# Reshaping a minibinder for single-stranded DNA-binding protein 1

The starting design is a 68-residue minibinder that lays two helices and two strands against single-stranded DNA-binding protein 1 from the Terrabacteria group. All structures and binding changes here are computed predictions, not observations.

Target sequence: MSVNSIHLVGRAGRDPEVKYFESGNVVCNFTLAVNRRTSKKDEPPDWFDLEIWGKTAEIAGNYVKKGSLIGIQGSLKFDHWEDRNSGTPRSKPVIRVNNLDLLGSKRDNAEATMNNYPEEF

Starting binder: SRALFRRFVREVRERFRGLGLRGKLVVFDGRVYIIIESISPDLTPRERAELVAELYRMKREYERRAAQ

The binder's first strand pairs with the target's tail, G23 and L25 forming backbone hydrogen bonds with target F121 and E119. From the first helix, R13 adds a salt bridge to target E119. The second strand meets target N62 and Y63, and the second helix reaches target Y20.

Each step mutates the working design, the best so far. Residues are the binder's unless marked as the target's.

## L21T + G23I + R31V

What does L21T + G23I + R31V do to the interaction? It is predicted to loosen it, so the starting design stays.

L21 and G23 originally meet target F121, while R31 lies against target Y63 and K65. The variant cannot be placed reliably. Isoleucine may crowd the strand pairing where glycine fits, though any of the three could be responsible.

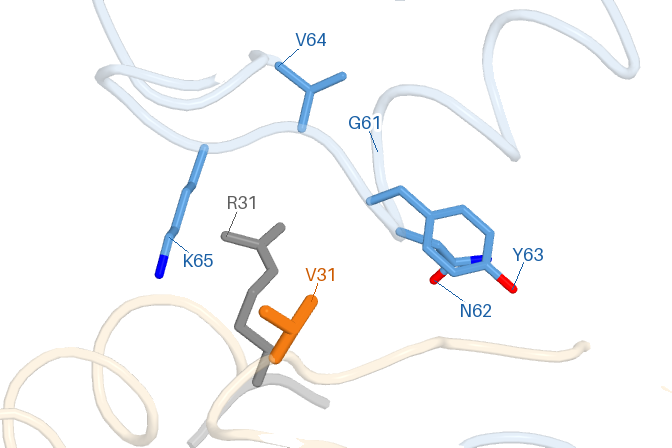
R31V, overlaid on the earlier pose near target N62, Y63 and K65, with the old side chain gray, the new one orange and target residues blue. Throughout, dashed lines are the polar contacts of just the one model drawn; the text follows the consensus of the predictions, so the two can differ.

## R13H + K24W + R48L + K59T

Does R13H + K24W + R48L + K59T strengthen or weaken the complex? It weakens the modelled complex and is dropped.

Beforehand, R13 pairs with target E119, and K24 rests on target P118 and E120. The new contacts are uncertain, but removing four positive charges may suit the acidic tail poorly.

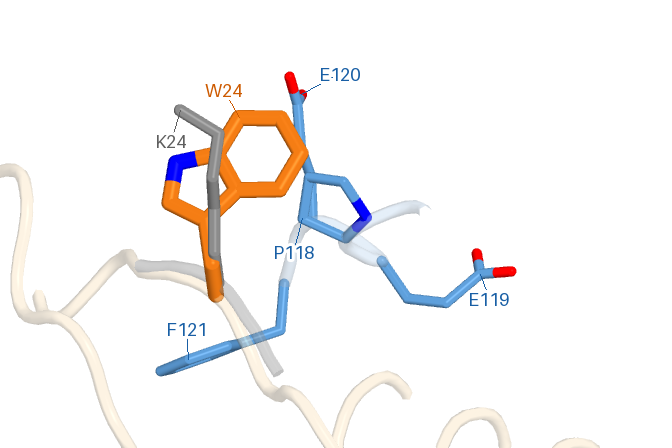
K24W, overlaid on the earlier pose beside target P118 through F121.

## L4A + G23T + A49D

Does L4A + G23T + A49D gain or lose affinity? It loses predicted affinity and is set aside.

The helical residues L4 and A49 have little or no contact with the target, whereas G23 bonds to target F121. No dependable pose emerges, but another loss with a branched residue at 23 suggests that glycine's small size or flexibility matters.

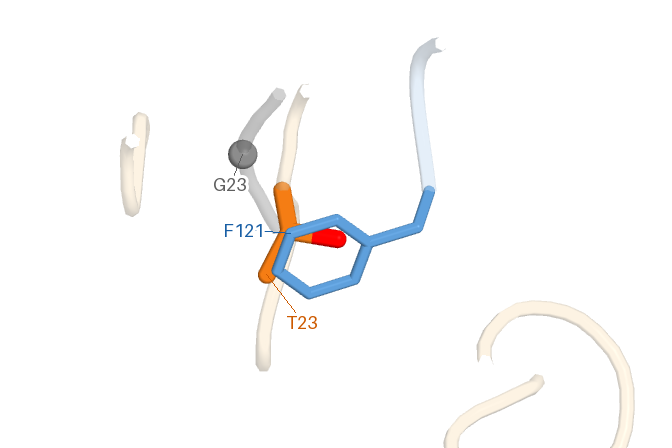
G23T, overlaid on the earlier pose beside target F121.

## L25F + R48L + K59Q

Is L25F + R48L + K59Q good or bad for binding? Bad: predicted binding drops, and the starting design remains.

L25 bonds to the backbone of target E119 and nestles against target F121, while R48 and K59 in the second helix hardly engage. The variant's placement is unresolved; phenylalanine may be too bulky beside the target's ring.

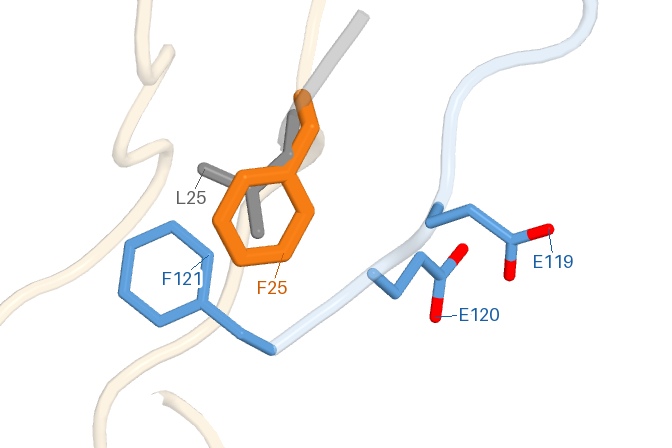
L25F, overlaid on the earlier pose near target E119, E120 and F121.

## R13M + V27P + R31Y

Would R13M + V27P + R31Y bind better or worse than the working design? Far better, by prediction, and it becomes the working design.

M13 gives up arginine's salt bridge and hydrogen bond but keeps a nonpolar contact with target F121. P27 retains the first strand's backbone bond to target N116 and now also presses against it. Y31 leaves target N62, Y63 and K65 for target R107, removing a positive charge from beside target K65.

The binder shifts too: Y33 gains a hydrogen bond to target E58, F28 trades target A112 for target Y63 and A110, and L21 leaves target F121. Less repulsion and closer packing plausibly help, but no single mutation can take the credit.

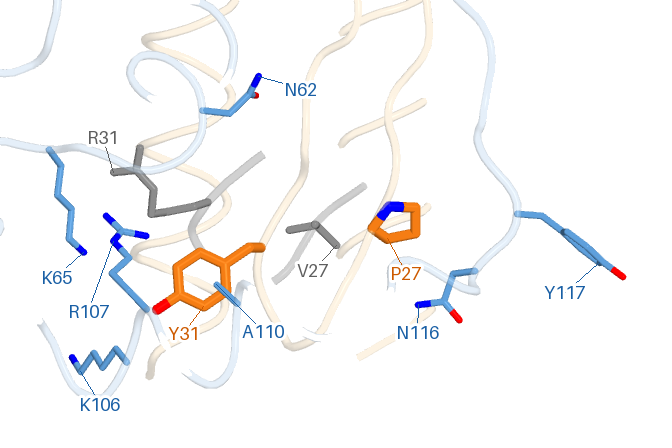
R31Y and V27P among target N62, K65, R107 and N116.

## F28Y + D29A + Y33R + L55Y

Does F28Y + D29A + Y33R + L55Y weaken binding? Yes, predicted binding falls sharply, and the mutations are discarded.

F28 and Y33 both touch target Y63 and M114 in the working design, L55 touches target F121, and D29 has no steady partner. The variant has no trustworthy pose. Losing the ring at 33 or crowding position 55 could explain the fall.

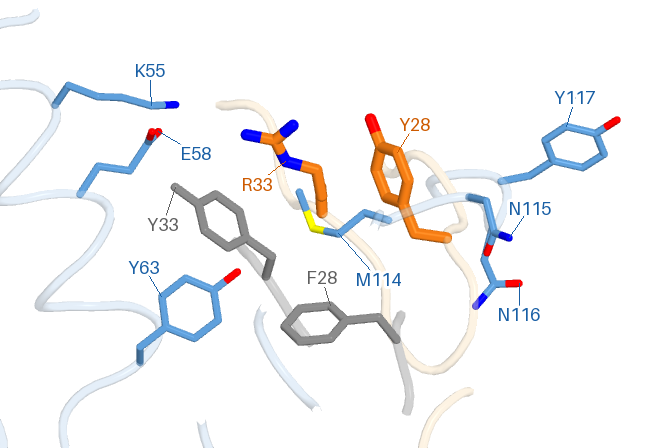
Y33R and F28Y, overlaid on the earlier pose near target E58, Y63 and M114.

## R2N + F5W + V26T + F28R

What does R2N + F5W + V26T + F28R do to the interaction? It tightens the modelled interaction, and all four mutations carry forward.

On the first strand, R28 replaces phenylalanine's packing with a hydrogen bond to target Y63 and a salt bridge to target E111. T26 meets target N116, where valine met target M114 and P118. In the first helix, W5 still covers target E119 and N2 stays clear of the interface.

Elsewhere, F16 and R22 reach target F121, while R48 and V52 lose target Y20 and V18, respectively. The new charge pair is an appealing explanation, though it is not tested alone.

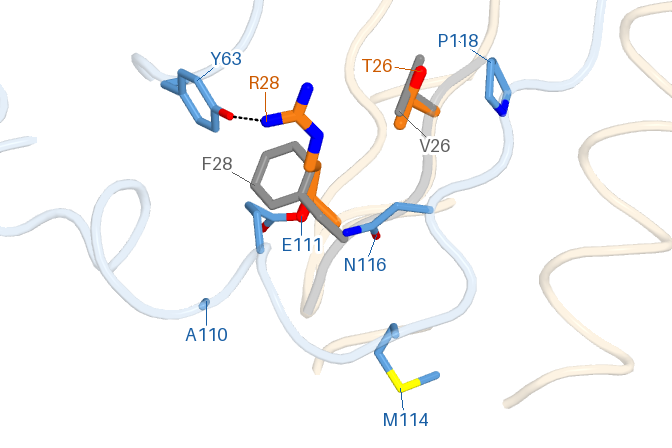
F28R and V26T with target Y63, E111, M114 and N116.

## N2R + Y31R + P41D

Does N2R + Y31R + P41D strengthen or weaken the complex? It greatly weakens the predicted complex and is not kept.

Y31 by now rests on target Y63. Arginine keeps that contact and bonds to the backbone of target N62 and Y63, but brings its charge close to target K65. Neither R2 nor the loop residue D41 holds the target, and R22 and R48 lose target F121 and F21, respectively. Repulsion may outweigh the added hydrogen bonds.

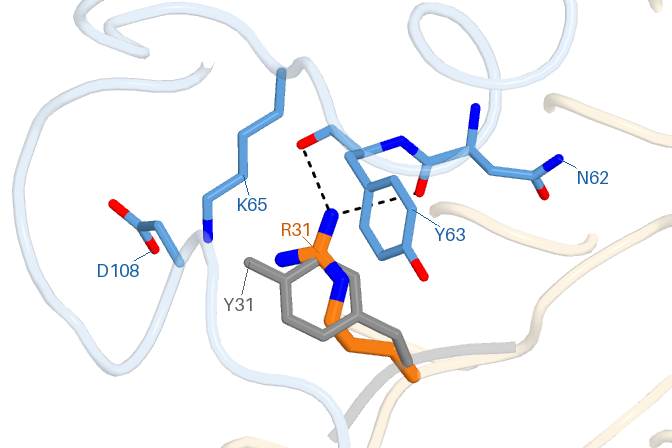
Y31R beside target N62, Y63 and K65.

## K24L + Y33F + L55V + E63F

Does K24L + Y33F + L55V + E63F gain or lose affinity? It is expected to lose a great deal, so the working design stands.

K24 and L55 contact the target's tail, while binder E63 only grazes target N62. The new arrangement is uncertain, but F33 lacks the hydroxyl that can bond to target E58, and the shorter V55 may fall short of target F121.

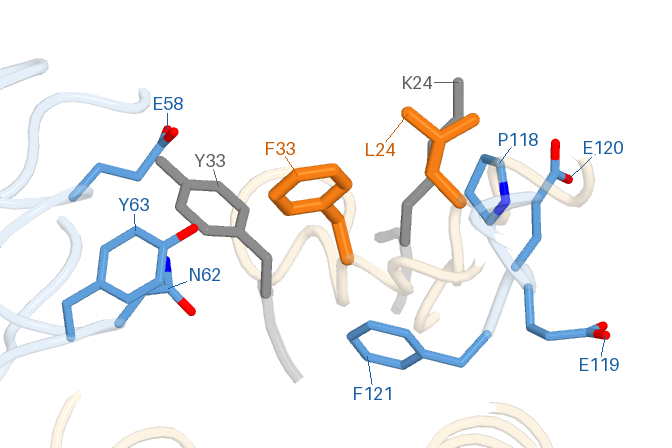
Y33F and K24L, overlaid on the earlier pose near target E58, Y63, P118 and E120.

## M13R + T26A + Y31R + E37D

Is M13R + T26A + Y31R + E37D good or bad for binding? Bad: computed binding drops steeply, and nothing carries forward.

R13 recovers its salt bridge to target E119, but A26 swaps target N116 for target P118, and R31 merely brushes target Y63. Position 37 remains unengaged, while R22 loses target F121 and R60 its bond to target P16. The restored salt bridge apparently cannot make up for the other changes.

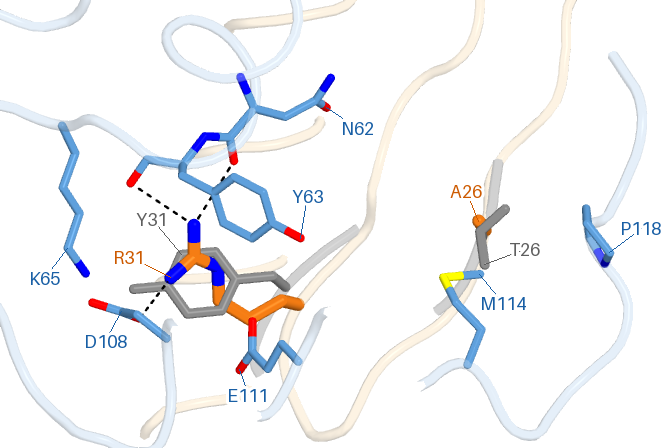
Y31R and T26A with target Y63, K65 and P118.

## M13R + L25E + I36L

Would M13R + L25E + I36L bind better or worse? Far worse in the prediction, so it is dropped.

M13 and L25 both flank target F121, and I36 on the second strand touches target Y20. With no reliable pose, one inference is that glutamate at 25 puts an unwelcome charge in a nonpolar spot beside the acidic tail.

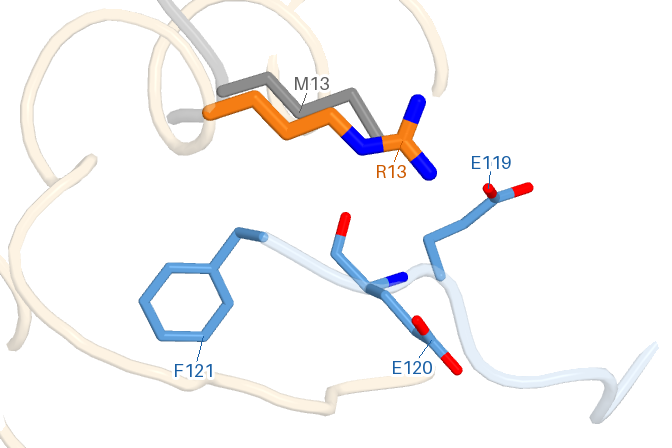
M13R, overlaid on the earlier pose near target E119, E120 and F121.

## Y33N + I34V + I39L + R60K

Does Y33N + I34V + I39L + R60K weaken binding? Yes, the predicted loss is large, and the working design is retained.

Before mutation, Y33 spans target E58, N62 and Y63, the I34 backbone bonds to target N62, I39 meets target Y20, and R60 forms a salt bridge with target D15. The new contacts are unclear. Three swaps are conservative, making the lost tyrosine ring a reasonable suspect.

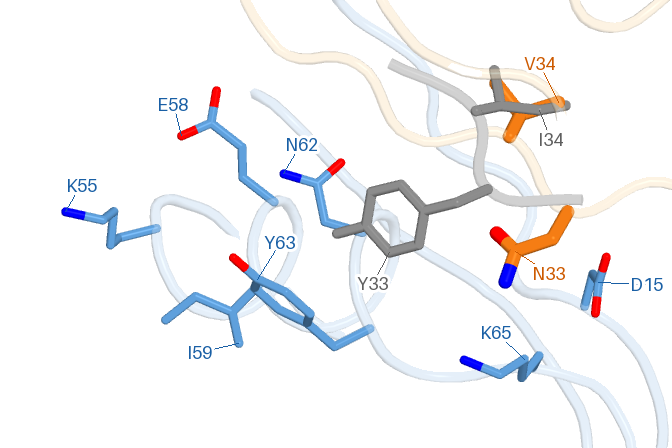
Y33N and I34V near target E58, N62 and Y63.

## Y33F + I34A + I39T

What does Y33F + I34A + I39T do to the interaction? It loosens the modelled interaction greatly and is rejected.

The variant cannot be positioned with confidence. Losing the hydroxyl beside target E58 may matter, as may weaker packing from the smaller A34 and the more polar T39, whose predecessors meet target N62 and Y20.

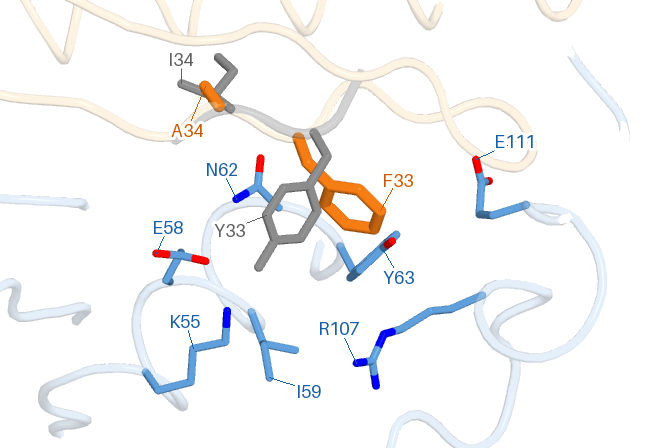
Y33F and I34A, overlaid on the earlier pose near target E58, N62 and Y63.

## Y31R + P41E + V52I

Does Y31R + P41E + V52I strengthen or weaken the complex? It is predicted to weaken it and is left behind.

R31 trades packing against target Y63 for a bond to its backbone and contact with target E111. I52 keeps target Y20 and adds target V18, and P27 bonds to target N116. However, R31 sits near target K65 and E41 near target E22, and these like-charge pairings may outweigh the gains.

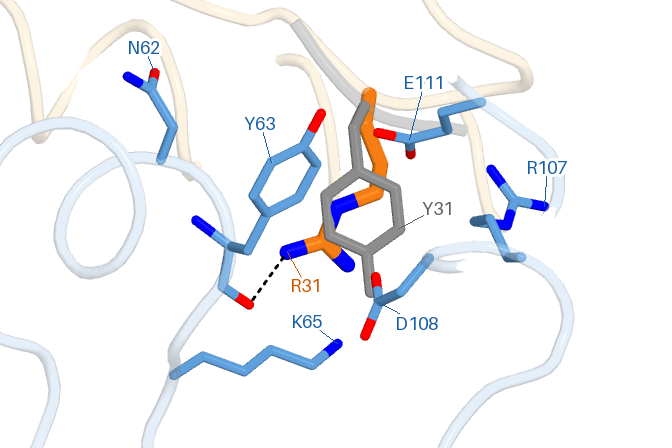
Y31R with target Y63, K65 and E111.

## T26F + Y31R + I36L

Does T26F + Y31R + I36L gain or lose affinity? Predicted affinity falls heavily, so the working design holds.

The original residues touch target N116, Y63 and Y20, respectively, but where their replacements sit is unresolved. Bulk at 26 and positive charge at 31 are both plausible costs.

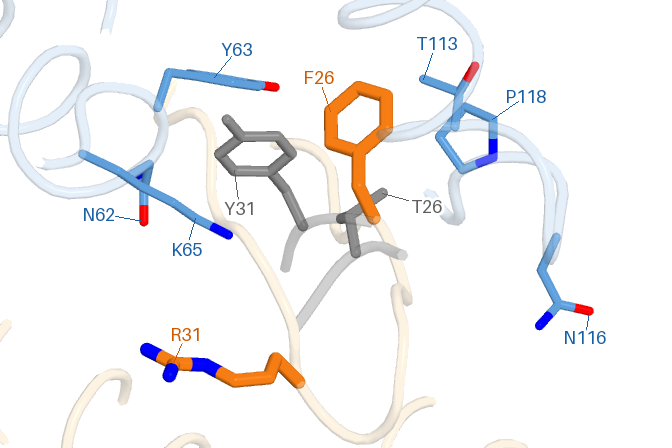
T26F and Y31R, overlaid on the earlier pose near target Y63, K65 and N116.

## T26Y + D29L + R48F

Is T26Y + D29L + R48F good or bad for binding? Bad: expected binding is much weaker, and the variant is discarded.

Y26 meets target P118 instead of target N116. L29 loses the loop's contact with target A110, and F48 loses arginine's hold on target Y20 and F21. The binder shifts, separating Y33 from target E58 and Y63, so the cost seems to spread beyond the mutated sites.

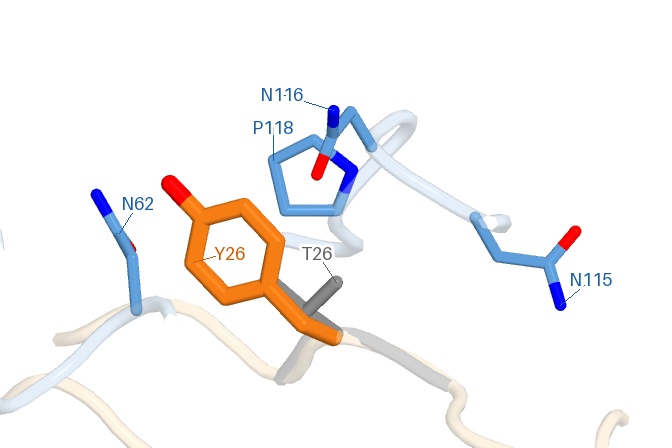
T26Y near target N116 and P118, with the old binder laid onto the new pose.

## The design with R2N + F5W + R13M + V26T + V27P + F28R + R31Y

The best design carries these seven mutations. It is predicted to bind far better than the start, with a confidently modelled interface.

Final binder: SNALWRRFVREVMERFRGLGLRGKLTPRDGYVYIIIESISPDLTPRERAELVAELYRMKREYERRAAQ

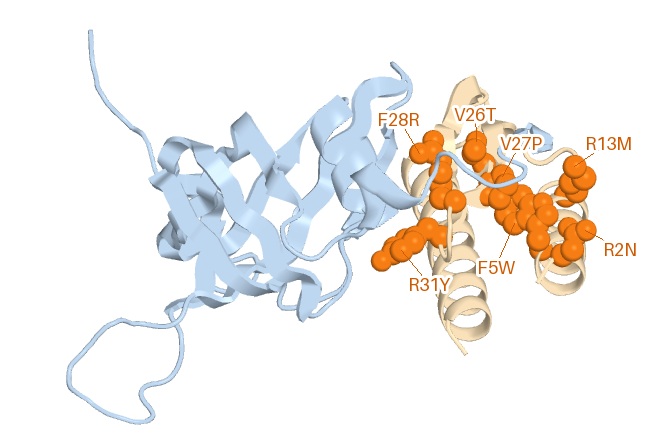
The final complex, with the target pale blue, the binder pale orange and side chains that differ from the start as orange spheres.

## What this target wants

Because mutations always come in groups, preferences at single positions are inferences. At the target's tail, the predictions favor strand pairing through G23 and L25, with nonpolar V12, M13, F16, L25 and L55 around target F121. Compact T26 and P27 suit target N116.

Around target Y63, they favor tyrosines at 31 and 33, the latter bonding to target E58, and arginine at 28 to pair with target E111. Aliphatic I36, I39 and V52 cover target Y20, while R48 bonds to its backbone and R60 pairs with target D15.

The predictions disfavor variants with branching at 23, charge or extra bulk at 25, aromatic rings at 26, or a replacement for Y33. They also argue against like charges near target K65 or E22, even when extra hydrogen bonds come with them.